The target was an acylphosphatase from the Parcubacteria group.

Target sequence: MKTRLECVISGKVQGVFFRDFIQERAFELGLTGLVSNRHDGTVSFIAEGEKPQLEKLLVAAQAGPARAEVTNIDMQWLEPIGEFFTFSVVAGRE

Starting antibody Fv, with its heavy (HC) and light (LC) chains each numbered sequentially: VH: EVQLVESGGGLVQPGGSLRLSCAASGYTSSFGAAHWVRQAPGKGLEWVGYNVAFLEVSNYNEKFKGRFTISSDKSKNTAYLQMNSLRAEDTAVYYCSRKKGKRGFAYWGQGTLVTVSS VL: DIQMTQSPSSLSASVGDRVTITCRASQAISSALAWYQQKPGKAPKLLIYSASTLQTGVPSRFSGSGSGTDFTLTISSLQPEDFATYYCQETKTNLATFGQGTKVEIK

Co-folded model of the target and the binder:
Amino acid sequence: MKTRLECVISGKVQGVFFRDFIQERAFELGLTGLVSNRHDGTVSFIAEGEKPQLEKLLVAAQAGPARAEVTNIDMQWLEPIGEFFTFSVVAGRE
Amino acid sequence: EVQLVESGGGLVQPGGSLRLSCAASGYTSSFGAAHWVRQAPGKGLEWVGYNVAFLEVSNYNEKFKGRFTISSDKSKNTAYLQMNSLRAEDTAVYYCSRKKGKRGFAYWGQGTLVTVSS
Amino acid sequence: DIQMTQSPSSLSASVGDRVTITCRASQAISSALAWYQQKPGKAPKLLIYSASTLQTGVPSRFSGSGSGTDFTLTISSLQPEDFATYYCQETKTNLATFGQGTKVEIK
Repeated sequence: MKTRLECVISGKVQGVFFRDFIQERAFELGLTGLVSNRHDGTVSFIAEGEKPQLEKLLVAAQAGPARAEVTNIDMQWLEPIGEFFTFSVVAGRE
Repeated sequence: EVQLVESGGGLVQPGGSLRLSCAASGYTSSFGAAHWVRQAPGKGLEWVGYNVAFLEVSNYNEKFKGRFTISSDKSKNTAYLQMNSLRAEDTAVYYCSRKKGKRGFAYWGQGTLVTVSS
Repeated sequence: DIQMTQSPSSLSASVGDRVTITCRASQAISSALAWYQQKPGKAPKLLIYSASTLQTGVPSRFSGSGSGTDFTLTISSLQPEDFATYYCQETKTNLATFGQGTKVEIK
């Protein structure tokens, strides 16, 4: 059963390759969605897929990449929309 | 089920501004990525950009960057297209649309006409 | 950016004709391609996604094929309601690029 997870990740999380880390893990787990930096210094993502795979992504996000320090994750479980084809980083390209 | 309705189109002079709205209904719990696509009279479809309210991010076709801003208000289930410094070539029907995964744009509104003329 | 090129830009055909429209991507997009039908004064309607999968409710006379860079939409026996403009669109990215359209007109 597909589900949607929306997360805001706080801490030392920007400038430490967090978005790439999340994208890589989400892709390996077969999840779709987007991840981006917010102006307030947090990282946020939307992920859709099977709940067990989403839970694995959450565990990875709590750990973070080597140079990250995660202090909090705000999360919400929602009905899936099914709007994403793959999992992408929203980059400052154009 | 999901329904999209654009509004706010009309006649505007060159150099003017106009804000379009796209009201979404039929959603149960989340407001997804809101896309805008335009079509000049007799011309093809041209993607303008999107906004994702939760991520606080917008992404644009480079052609429109700096003049057009896409935003959303989750509490009203509404997306907006703010158009500034309008030119005659911006005359078009503007559609809001939503993707459904690998299907591309499965949901479309009826469109709203913007005419830029002196 | 991925560029999408359709051909022909227009064609004239009679009811019952077999019609073929092509779409070429500037980069390989696997099967991440959608086809849309648009009638005058109406929003586009999704016909085919993933290059060859018919959207629910689309008649079986429509078919899509191709992978990589070259894609084809075929209408096996044109009906009066099929006179419209057809667009392809790459769906590989979370951006969007449409082909310029192919107008199918009554001969």

All structures and binding outcomes were computed predictions rather than measurements.

## HC V57D

The HC V57D mutant was predicted to bind far less strongly than the starting design, which remained the current lead. In CDR-H2, the valine had rested against target V90. Aspartate kept that contact, but a hydrogen bond between LC N94 and target S88 disappeared. Placing a charge against a nonpolar side chain was probably unfavorable.

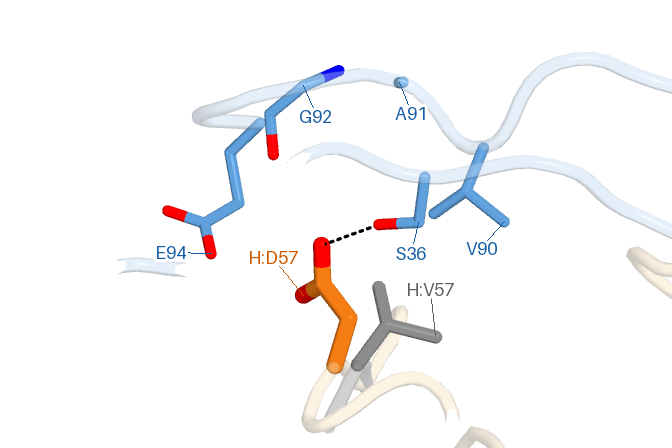
HC V57D near target S36 and V90, with the old side chain in gray, the new one in orange and target residues in blue. In every panel, a dashed line is a polar contact in that particular model; the text counts only contacts that most of the models share.

## HC K102P, R103G and A106E

With HC K102P, R103G and A106E in CDR-H3, the binder outperformed the current lead in the predictions, and all three replacements were carried forward. HC K102 had lain against target F85, whereas proline only grazed target G82. HC positions 103 and 106 made no stable contact before or after.

Nearby, HC K99 settled against target E83, and the backbone hydrogen bond of HC G101 moved from target G82 to I81. HC S29 lost its hydrogen bond to target E79, and HC E56 its salt bridge to target R38. Proline and glycine may have reshaped the loop favorably, although no replacement could be credited alone.

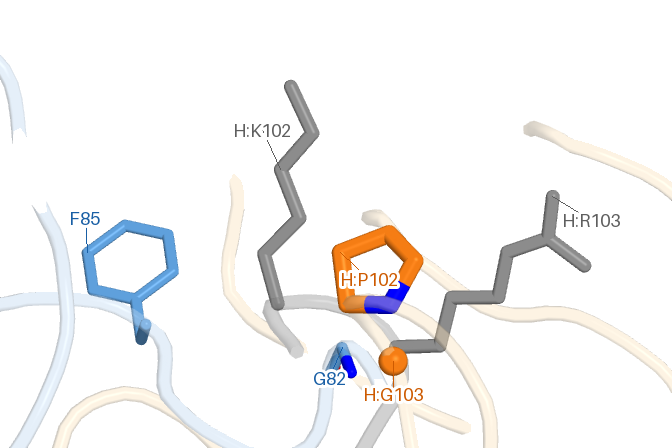
HC K102P and R103G with target G82 and F85.

## HC G32A

Modelled binding fell relative to the current lead after HC G32A. The CDR-H1 glycine had only skimmed target R4, I81 and E83. Alanine contacted target F84 and formed a backbone hydrogen bond to target E83, while HC F31 met target I81. HC K99 lost its packing against target E83, but the contacts did not clearly explain the decline.

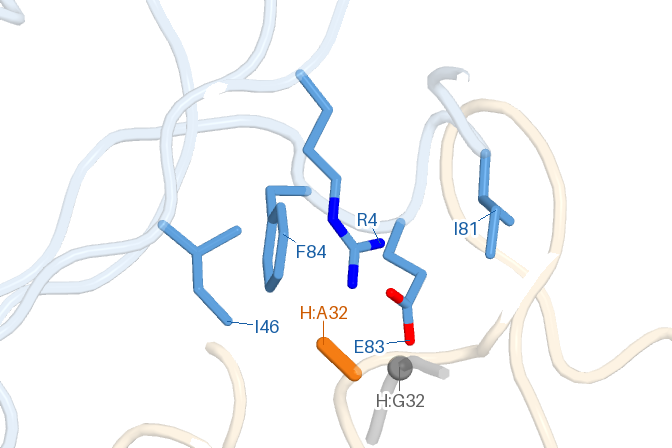
HC G32A with target R4, I81, E83 and F84.

## HC L55F

Under HC L55F, the interface was predicted to become far weaker. The CDR-H2 leucine had nestled among L34, S44, F45 and I46 on the target's strands, with its backbone hydrogen-bonded to target S36. The mutant could not be placed reliably, so its contacts were unknown. The larger, rigid ring may have fitted this patch poorly.

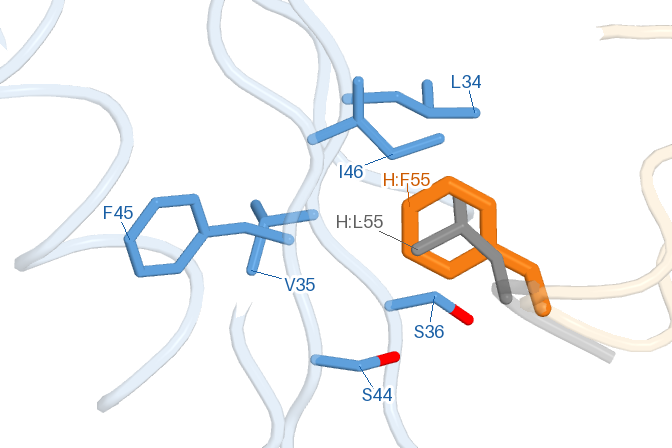
HC L55F with target L34, S36, S44, F45 and I46.

## HC F54R

HC F54R was expected to leave the binder far less able to bind the target. Phenylalanine had covered target E6, C7, V8 and I46 and made a backbone hydrogen bond to target R38. No dependable binding arrangement emerged for arginine. Despite the nearby acidic target E6, this largely nonpolar surface seemed ill suited to a flexible, charged side chain.

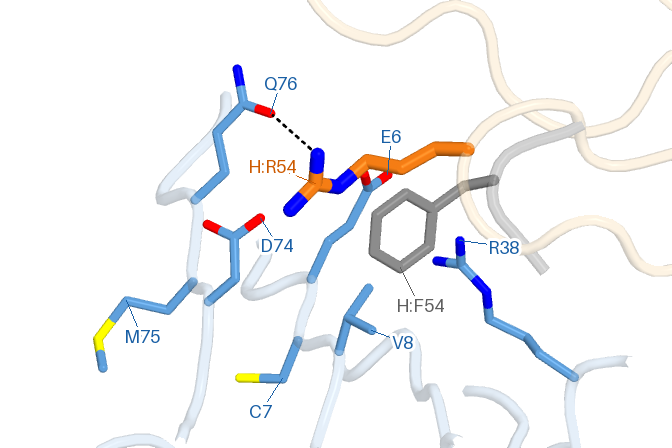
HC F54R with target E6, C7, V8 and R38.

## HC F54Q and L55E, LC K92M

Carrying HC F54Q, HC L55E and LC K92M, the antibody was predicted to be a far weaker binder than the current lead. Its pose shifted, and HC Q54 made only glancing contacts. HC E55 formed a salt bridge to target R38 and a hydrogen bond to target S44, and stayed against target I46, but left target L34 and F45. LC M92 gave up the lysine's contact with target F85. The new polar bonds apparently could not offset the lost packing.

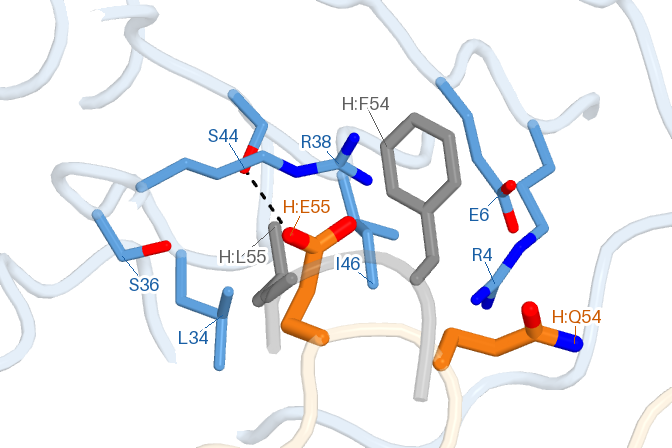
HC F54Q and L55E with target E6, L34, R38, S44 and I46.

## HC S30N and A33Q, LC N94Q

The mutant combining HC S30N, HC A33Q and LC N94Q was predicted to bind less strongly than the current lead. HC N30 loosened the serine's contact with target I81. HC Q33 kept the backbone hydrogen bond to target E83 and added packing there, while LC position 94 remained peripheral. The loss at target I81 was a plausible cause, though it was not isolated.

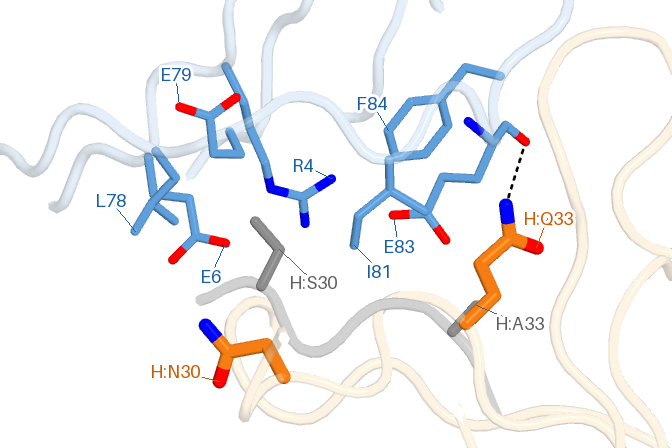
HC S30N and A33Q with target L78, I81 and E83.

## LC A32Y

When LC A32Y was assessed, the binder underperformed the current lead in modelled binding. Both alanine and tyrosine at this CDR-L1 position lay against target F85, and HC G101 gained a backbone hydrogen bond with target G82. These contacts left the decline unexplained.

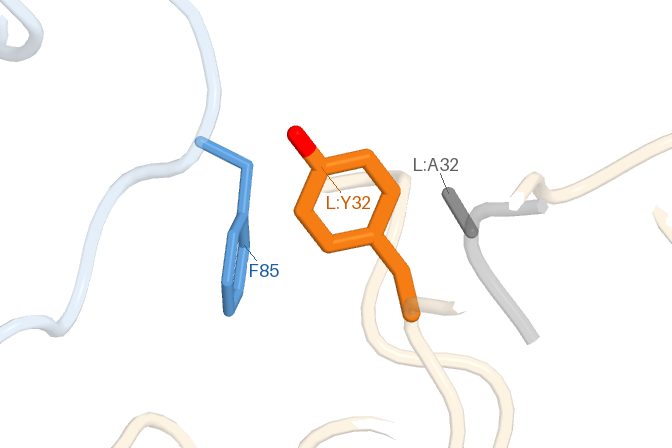
LC A32Y with target F85.

## HC S30D

After HC S30D, computed binding dropped below that of the current lead. Serine had fitted against target I81, whereas aspartate merely brushed target L78. A small neutral residue probably suited these nonpolar neighbors better than a carboxylate, which is costly to remove from water.

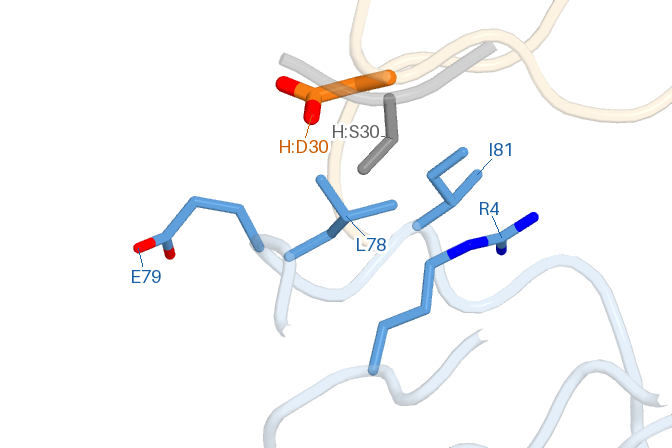
HC S30D with target R4, L78, E79 and I81.

## HC S30D and A33H, LC K92V

Under HC S30D, HC A33H and LC K92V, the modelled interface became far weaker. HC D30 retained only faint contact with target R4 and I81, and LC V92 lost the lysine's packing against target F85. HC H33 kept its backbone bond to target E83 and added a further hydrogen bond and packing there, apparently too little to compensate.

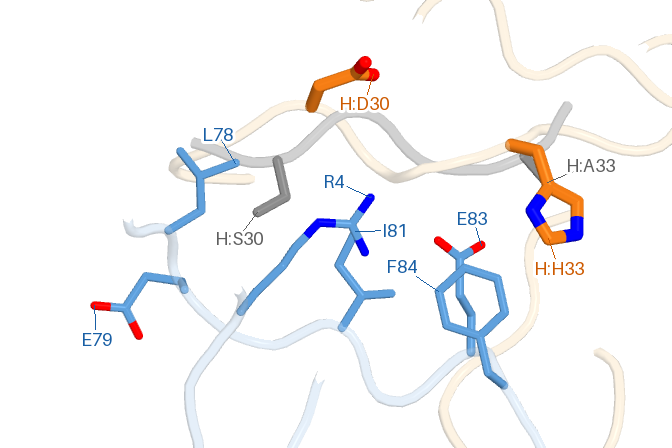
HC S30D and A33H with target R4, I81 and E83.

## HC S30D and G101S, LC A32L

Together, HC S30D, HC G101S and LC A32L were expected to leave the binder less able to bind than the current lead. HC D30 again had little hold on target I81, and HC S101 lost the glycine's backbone bond to that residue, although HC P102 now leaned on it. LC L32 preserved contact with target F85. Because HC S30D had been unfavorable alone, the effects of its companions remained uncertain.

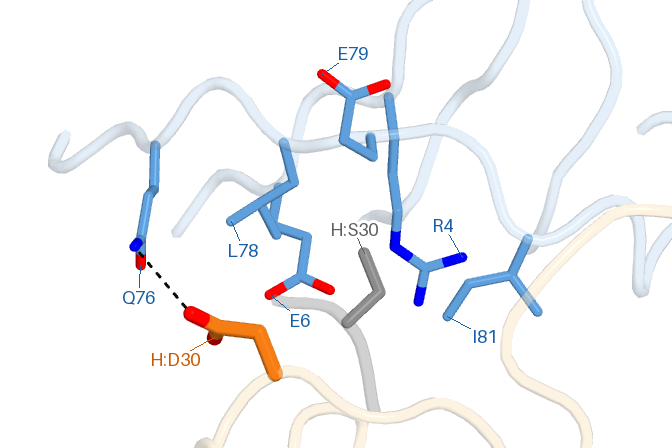
HC S30D with target R4, E6, L78 and I81.

## LC K92Y

Carrying LC K92Y, the antibody was predicted to be a stronger binder than the current lead, and the replacement was carried forward. This CDR-L3 position rested against target F85 both before and after. The tyrosine ring probably offered the phenylalanine a broader, more rigid surface than the lysine chain had.

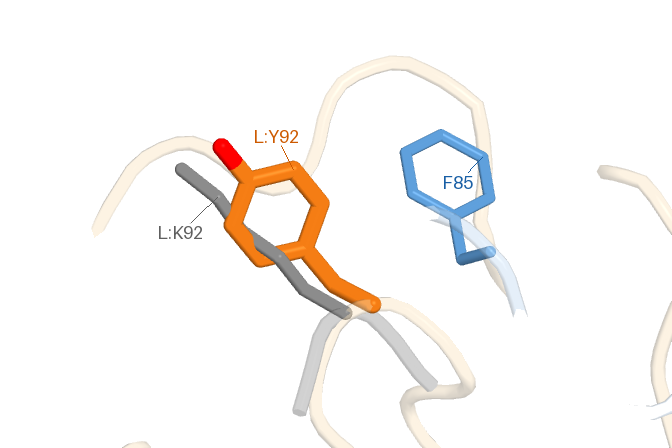
LC K92Y with target F85.

## HC G32R and G101W, LC Y92N

The mutant bearing HC G32R, HC G101W and LC Y92N was predicted to bind far less strongly than the current lead. HC R32 made only marginal contacts, while HC W101 exchanged the backbone bond with target I81 for packing against target K2, E48, G49, P80 and G82. The pose shifted, and target F85 left LC positions 32 and 92 for HC K99, HC F105 and LC T91. Bulky residues in place of the glycines may have forced this rearrangement, but loss of the tyrosine could also have contributed.

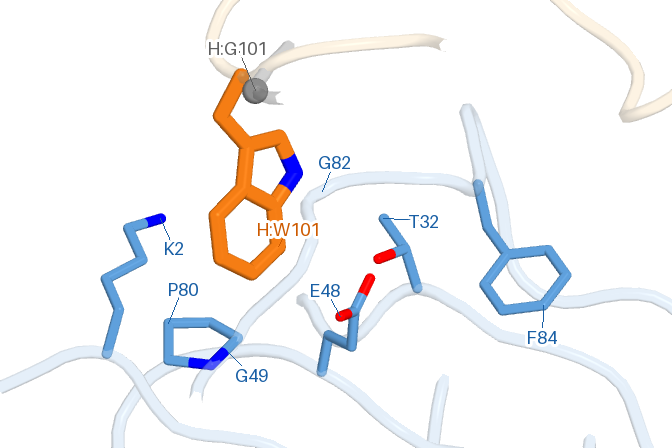
HC G101W with target K2, E48, G49, P80 and G82.

## LC S30Y

With LC S30Y, the binder performed about like the current lead in the predictions. The CDR-L1 serine had touched target F85, whereas tyrosine found no lasting partner. This particular contact therefore appeared dispensable.

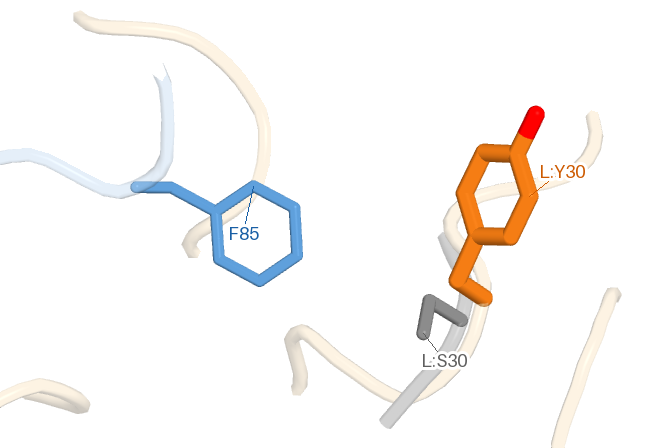
LC S30Y with target F85.

## HC S29V, LC A32Q and Y92D

After HC S29V, LC A32Q and LC Y92D, modelled binding fell far below that of the current lead. HC V29 lost the serine's faint contact with target E79, and both LC Q32 and LC D92 scarcely reached target F85. Surrounding that aromatic ring with polar groups was a likely cause, although the replacements were not tested separately.

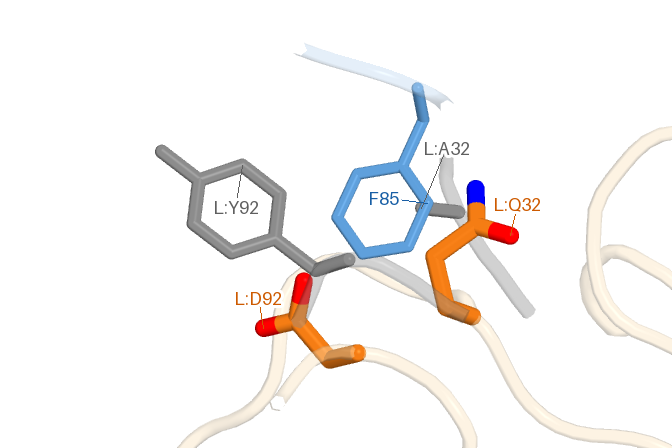
LC A32Q and Y92D with target F85.

## HC L55F in the LC Y92 background

Under HC L55F, now in the lead containing LC Y92, the interface was again predicted to become far weaker. This time phenylalanine could be placed, contacting target L34, S36, S44, F45, I46 and V90. However, the leucine's backbone hydrogen bond to target S36 was gone, as was the contact between HC E56 and target R38. Accommodating the ring probably displaced CDR-H2, at a cost that wider packing did not repay.

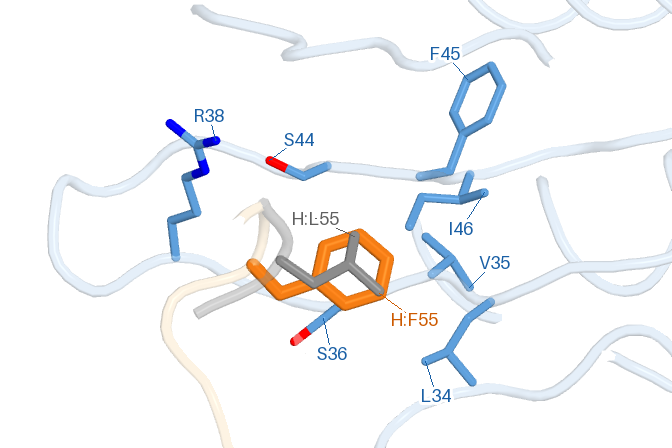
HC L55F with target L34, S36, R38, F45 and I46.

## The final design and the target's preferences

The best design carried HC K102P, HC R103G, HC A106E and LC K92Y. It was predicted to bind far better than the starting antibody, and its interface was modelled with confidence.

Final sequence: VH: EVQLVESGGGLVQPGGSLRLSCAASGYTSSFGAAHWVRQAPGKGLEWVGYNVAFLEVSNYNEKFKGRFTISSDKSKNTAYLQMNSLRAEDTAVYYCSRKKGPGGFEYWGQGTLVTVSS VL: DIQMTQSPSSLSASVGDRVTITCRASQAISSALAWYQQKPGKAPKLLIYSASTLQTGVPSRFSGSGSGTDFTLTISSLQPEDFATYYCQETYTNLATFGQGTKVEIK

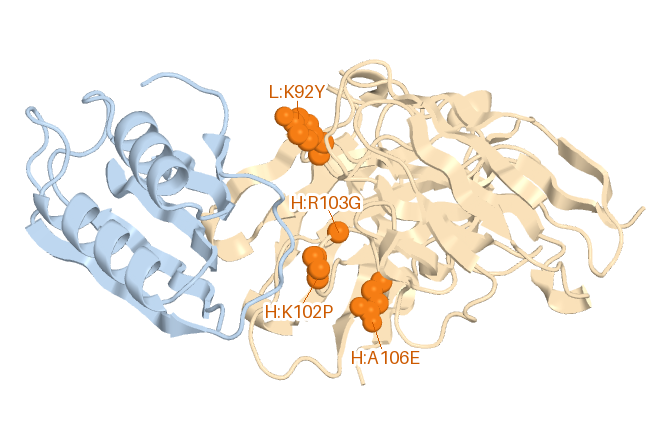
The final complex, with the target in pale blue, the binder in pale orange and side chains that differ from the start as orange spheres.

The predictions favored a binder that gripped two nonpolar regions. On the target's strands, they called for an aromatic HC F54 against target V8 and I46, an aliphatic HC L55 that preserved the backbone bond to target S36, and a nonpolar HC V57 beside nearby target V90. Around F85 in the target's loop, they favored an aromatic LC Y92 with a small LC A32.

Along target E79 to E83, the preferred design kept small residues at HC positions 30, 32, 33 and 101, with HC A33 and G101 bonding through their backbones and HC K99 engaging target E83. The evidence for HC positions 33 and 101, as for the altered CDR-H3, came only from combined replacements.

The predictions disfavored charge at HC positions 30, 54 and 57, and added bulk at HC 32, HC 55 and LC 32. Combinations that drew LC position 92 away from target F85 also fared badly. Overall, they favored close nonpolar fit with intact backbone hydrogen bonds over additional contacts from larger or more polar side chains.